Designing a minibinder against D-lactate dehydratase

The target was D-lactate dehydratase from Gammaproteobacteria: MQQSLFLVGMAHLLVYPAESQDVAAALQWAIKNDRFVISLCHGPAAFLALRHSDNPLNGYSICAFPDAADKQTPDIGYMPGHLTWYFGEELKKMGMNIINDDITGRVHKDRKLLTGDSPFAANALGKLAAQEMLAAYAS

The starting binder was: QSEVIRRLERFLRHLERRGPEDIDVQALRQVLENLLEGFRESPRPPEPFLIIVEVRDEGGYYAFYFPVHFERDD

All structures and binding outcomes described here were computed by a predictive model, and none was measured.

The first trial put alanine in place of Leu28 and leucine in place of Val31, both in the binder's second helix, and came out ahead in the prediction. Position 28 made no lasting contact either way. Val31 had rested on the target's Ala122 and Gly126, whereas leucine reached its Ile38 and Leu125, plausibly filling a hydrophobic gap between strand and helix. This became the baseline.

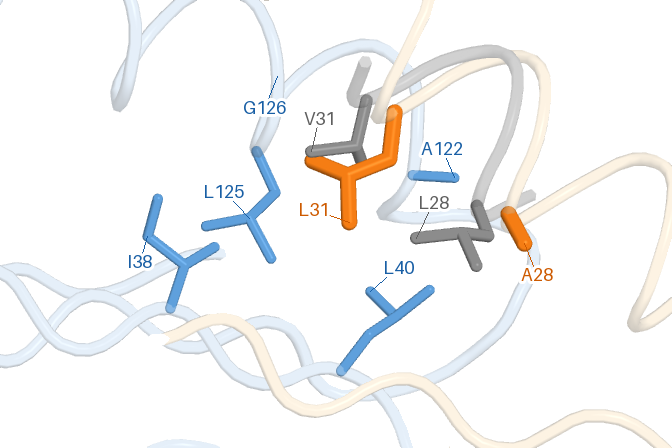
Leucine for Val31 and alanine for Leu28, with target Ile38, Ala122 and Leu125; old side chains are gray, new ones orange and target residues blue. Only one of the repeated predictions is pictured each time, with dashes for its possible hydrogen bonds; the text goes by what most predictions agree on, which may be fewer bonds.

Tryptophan in place of Leu35, on the same helix, and histidine in place of the loop residue Phe70 were expected to hurt badly. Leu35 had lain against the target's Ile38, Ala129 and Ala130, and Phe70 against its N-terminus. The variant could not be placed reliably, so overcrowding by tryptophan is only a guess.

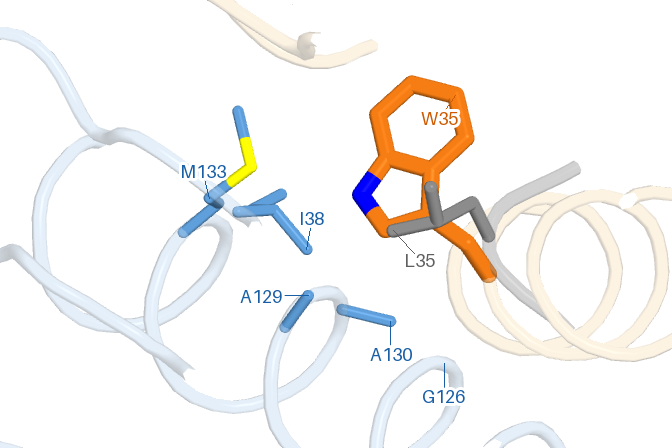
Tryptophan for Leu35, with target Ile38, Ala129 and Ala130.

Arginine in place of Leu35, with lysine in place of Arg72, also fell far behind in the prediction and gave no trustworthy complex. Arg72, in the binder's tail, had met only the target's Met1. A charge on the nonpolar patch under position 35 seems the likelier problem.

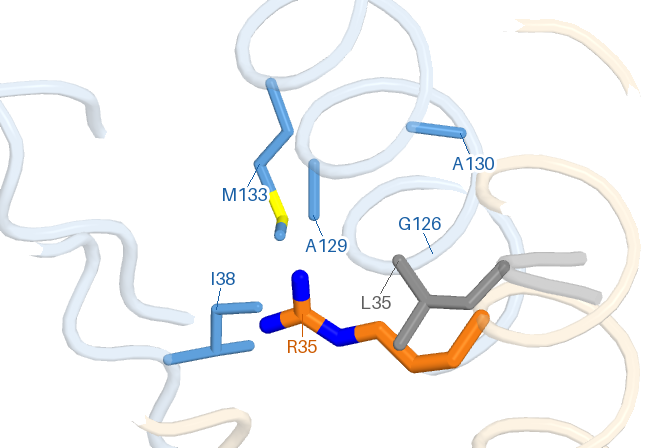
Arginine for Leu35, laid onto the earlier design's pose, with target Ile38, Ala129 and Ala130.

Next came aspartate in place of the helical Asn34 and phenylalanine in place of Glu54 in the first strand, a pair that underperformed in silico. Aspartate kept the hydrogen bond to the target's Asn123 but lost contact with Lys127. Phenylalanine touched the target's His42, Gly43 and Ala46 but could not replace glutamate's hydrogen bond to His42, which may have mattered more than the added surface.

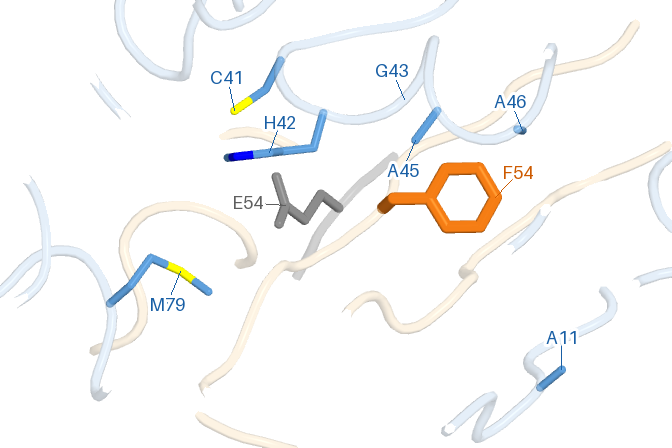
Phenylalanine for Glu54, with target His42, Gly43 and Ala46.

With methionine in place of Leu35 and phenylalanine in place of Leu50, in the first strand, the design was expected to be a weaker binder. Methionine traded the target's Ile38 and Ala130 for Gly126. Phe50 kept the backbone pairing with the target's Phe36 and Ile38 but lost Ala30, and the binder's Glu54 lost its hydrogen bond. Either swap may have loosened the fit.

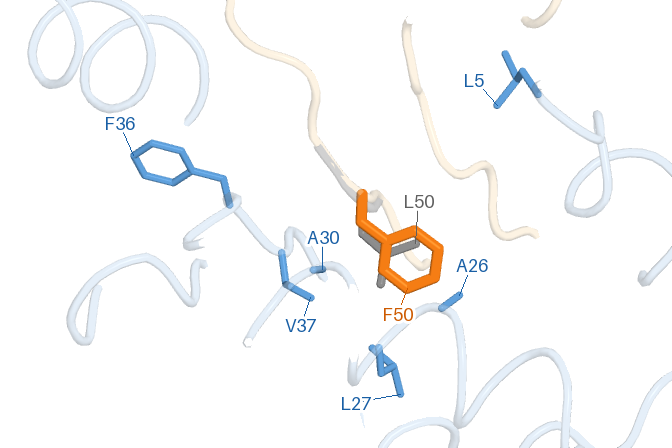
Phenylalanine for Leu50, with target Ala26, Leu27, Ala30 and Val37.

Methionine in place of Phe39, in the second helix, and aspartate in place of Leu50 underperformed severely in silico, leaving no dependable binding mode. Phe39 had covered the target's Met133 and Leu134. Leu50 had sat among its Ala26, Leu27, Ala30 and Val37, where burying a carboxylate would probably be costly.

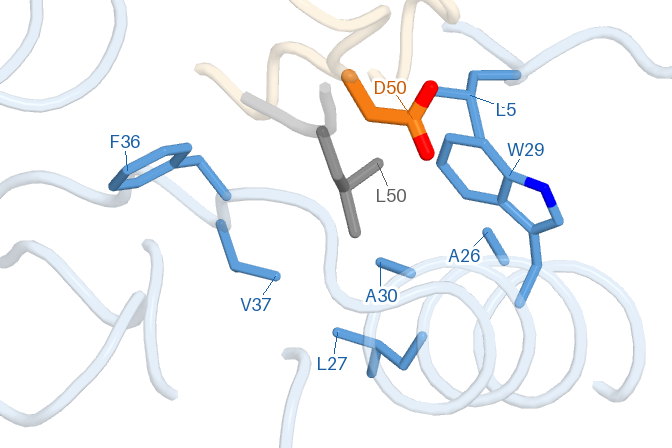
Aspartate for Leu50, laid onto the earlier design's pose, with target Ala26, Leu27, Ala30 and Val37.

Alanine in place of the loop residue Pro45 and threonine in place of Tyr61, in the second strand, came out behind in the prediction. Position 45 only grazed the target's Tyr137 before and after. Tyr61 had leaned on the target's Met79, while threonine just brushed His12. The binder shifted, and its Val68 and Phe70 left the target's Trp29 and Leu5, respectively.

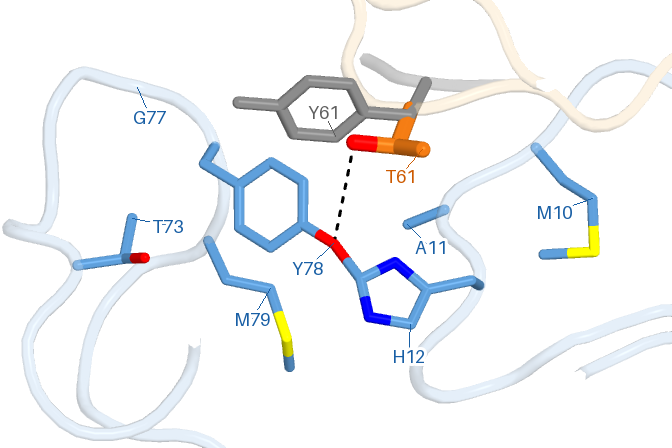
Threonine for Tyr61, with target His12 and Met79.

A trial of tryptophan in place of Leu50 and phenylalanine in place of Ile52 was expected to hurt. Both first-strand positions lost their backbone hydrogen bonds to the target as the binder moved. Trp50 met only the target's Trp29, and Phe52 gave up isoleucine's contacts with Ser39, Gly43, Ala46 and Phe47. Together, the rings were probably too bulky to let the strands pair.

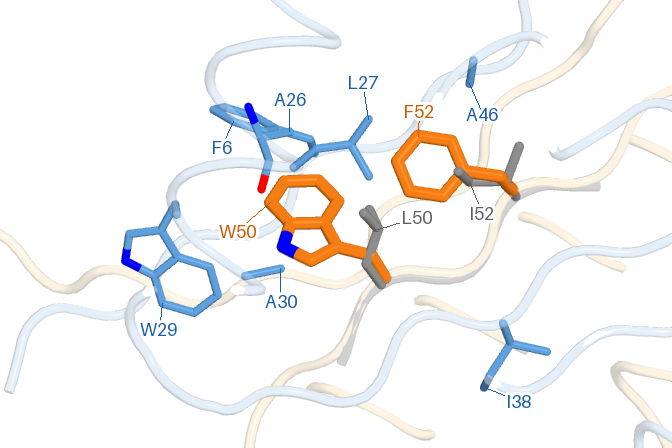
Tryptophan for Leu50 and phenylalanine for Ile52, with target Trp29, Ile38 and Ala46.

Valine in place of Ile51, in that strand, and isoleucine in place of the loop residue Phe66 gave what was expected to be a weaker binder. Valine still touched the target's Ile38, and position 66 stayed marginal near its Leu5. Small losses elsewhere, including the binder's Phe39 leaving the target's Leu134, offered only a partial explanation.

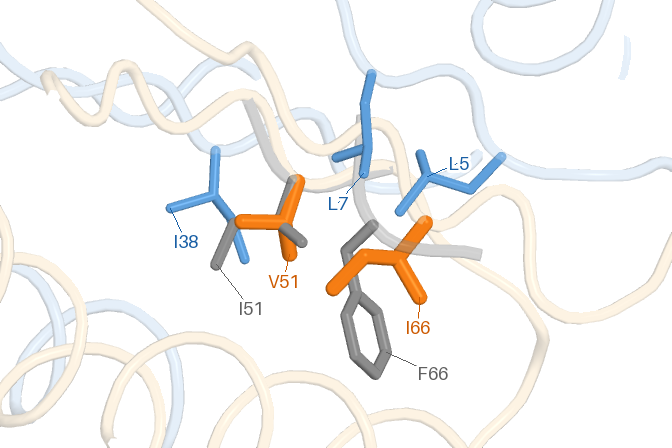
Valine for Ile51 and isoleucine for Phe66, with target Leu5, Leu7 and Ile38.

Tyrosine in place of both Phe49 and Phe70, each in a loop, came out about level in the prediction. Position 49 moved from the target's Phe36, Ile38 and Met133 to Trp29, and Tyr70 made no lasting contact. In the shifted complex, the binder's Glu47 lost its salt bridge to the target's Arg35, while its Pro46 gained Met133 and Leu134, perhaps compensating. The baseline stayed.

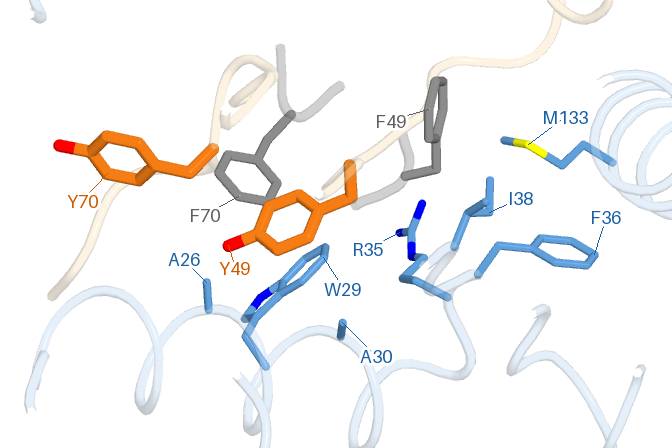
Tyrosine for Phe49 and Phe70, with target Trp29, Phe36, Ile38 and Met133.

Tryptophan in place of Phe39 and asparagine in place of Phe70 underperformed in silico. The binder shifted, with Trp39 keeping the target's Met133 but losing Leu134, and Asn70 leaving its N-terminus. Since that N-terminal contact had also vanished in the preceding trial without net cost, I would suspect the tryptophan.

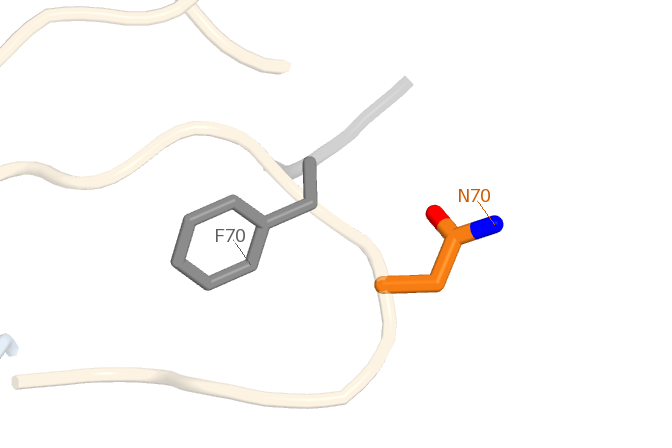
Asparagine for Phe70, with the old binder laid onto the new pose and no target residue near enough to draw.

Leucine in place of Ala27, in the second helix, and glutamate in place of Arg56, in the first strand, were expected to hurt. Leu27 added the target's Leu40 to an existing contact with Pro119. Arg56 had lain against the target's Tyr78, whereas glutamate only skimmed Met10, His12 and Leu13. The binder docked differently, so the cause was hard to assign.

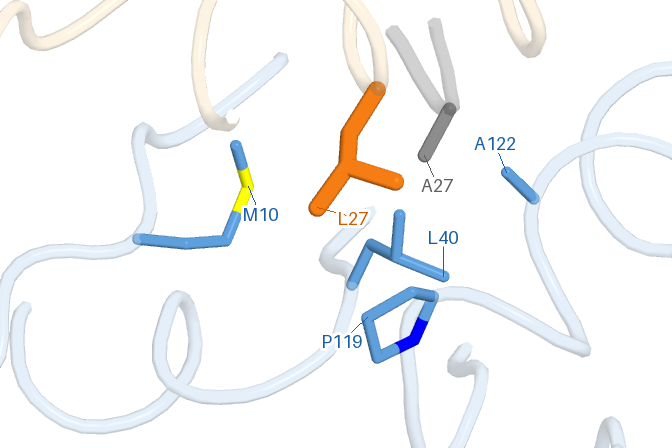
Leucine for Ala27, with target Leu40 and Pro119.

Glutamine in place of Pro45 and arginine in place of Tyr61 outperformed the baseline in silico and were carried forward. Gln45 still only grazed the target's Tyr137, and Arg61 left its Met79 without finding a steady partner. The binder shifted and shed the same Val68 and Phe70 contacts as in the alanine and threonine trial, so the contacts explain neither result.

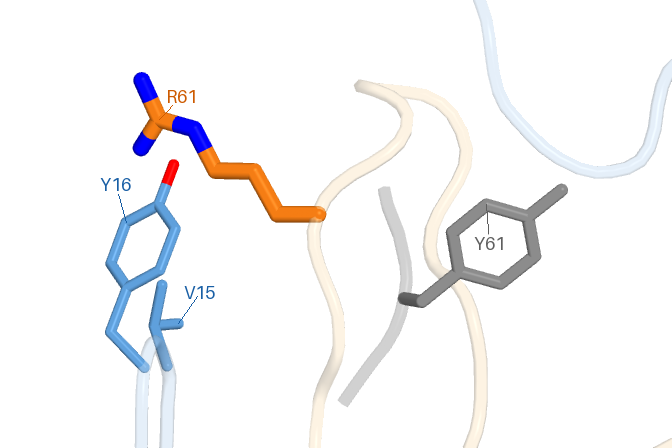
Arginine for Tyr61, with the old binder laid onto the new pose, and target Val15 and Tyr16.

Leucine in place of Asn34 and aspartate in place of the loop residue Glu47 came out behind in the prediction. Leucine stayed against the target's Asn123, Gly126 and Lys127 but could not hydrogen-bond to Asn123. The shorter Asp47 kept the salt bridge to the target's Arg35 but lost the backbone hydrogen bond to Tyr137. The binder's Ile52 also lost its backbone bond to the target's Leu40, and these polar losses may account for the decline.

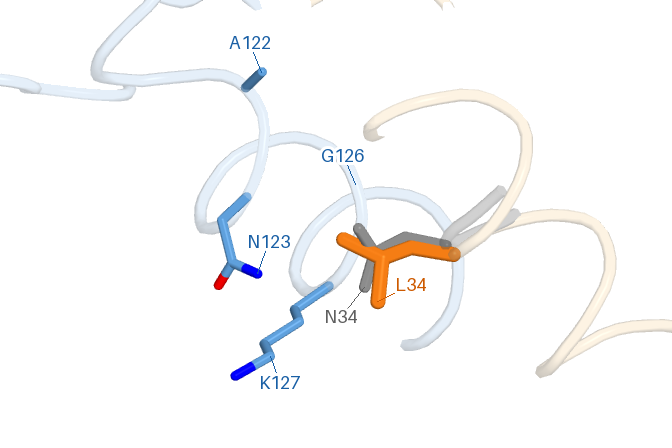
Leucine for Asn34, with target Asn123, Gly126 and Lys127.

With phenylalanine in place of Leu35 and methionine in place of Phe66, the design was expected to be a stronger binder, and it became the baseline. Leu35 had by now touched only the target's Ala129 and Ala130; the ring extended this to Gly126 and Met133. The binder's Leu31 also gained contacts, while Met66 kept the target's Val23 but lost a backbone bond to Met10. A flat ring plausibly suits this shallow patch, although neither swap was tested alone.

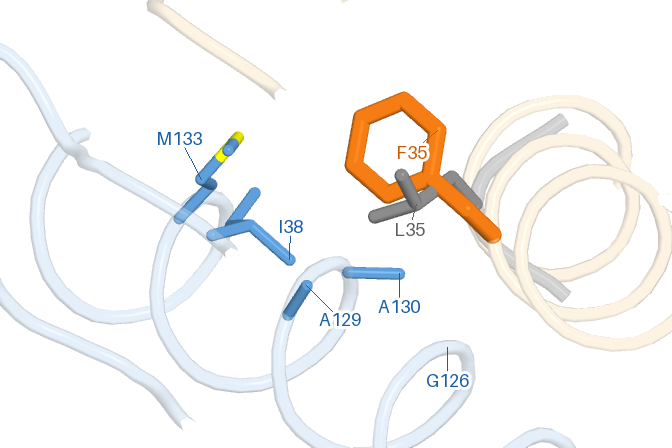
Phenylalanine for Leu35, with target Gly126, Ala129, Ala130 and Met133.

Asparagine in place of Arg7, in the first helix, and arginine in place of the loop residue Val68 made little difference in silico. Neither position held a steady contact with the target before or after, and the swaps were not kept.

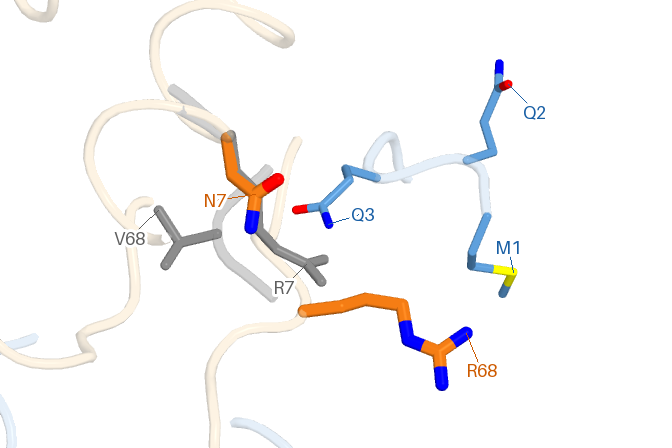
Arginine for Val68 and asparagine for Arg7, with the old binder laid onto the new pose, and target Met1, Gln2 and Gln3.

Glycine in place of the loop residue Pro48 and proline in place of Tyr62, in the second strand, underperformed in silico. Pro48 had rested on the target's Trp29, which glycine scarcely reached, and Pro62 lost tyrosine's hydrogen bond to the target's His42. The binder shifted and lost its salt bridge to the target's Arg35. A floppier loop and a disrupted strand could both have contributed.

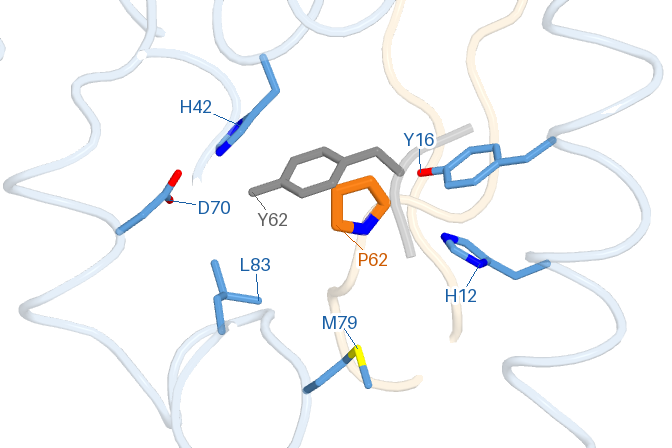
Proline for Tyr62, with target His12 and His42.

The best design carried Ala28, Leu31, Phe35, Gln45, Arg61 and Met66. It came out far ahead of the start in the prediction, with a confidently modelled interface.

Its sequence was: QSEVIRRLERFLRHLERRGPEDIDVQAARQLLENFLEGFRESPRQPEPFLIIVEVRDEGGRYAFYMPVHFERDD

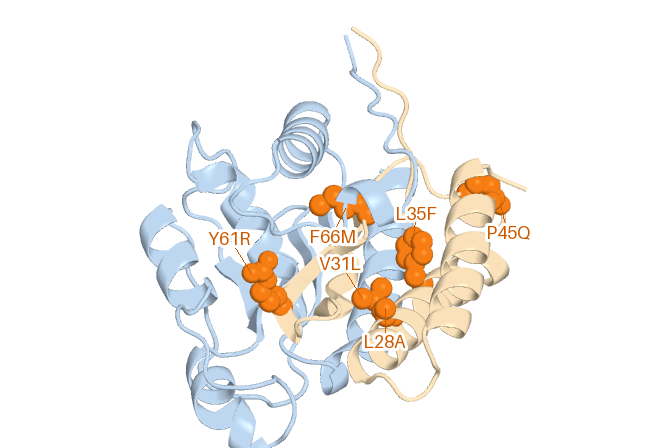
The final complex, with the target pale blue, the binder pale orange and side chains that differ from the start as orange spheres.

The predictions favor a binder that lays a hydrophobic helix face along the target's helix from Pro119 to Tyr137 and pairs a strand with its Phe36 and Ile38. On the binder's helix, they favor leucine at 31, reaching toward the target's Ile38 and Leu125, and phenylalanine at 35 and 39, covering Gly126 to Leu134. On the binder's strand, they favor aliphatic Leu50, Ile51 and Ile52. Polar contacts frame this core: binder Asn34 with target Asn123, binder Glu47 with target Arg35 and Tyr137, and binder Glu54 and Tyr62 with target His42. With the caveat that swaps always came in pairs, the predictions argue against charge at binder positions 35 and 50, tryptophan at 35, 39 and 50, aromatic rings at 50 and 52, and trading those hydrogen bonds for hydrophobic bulk.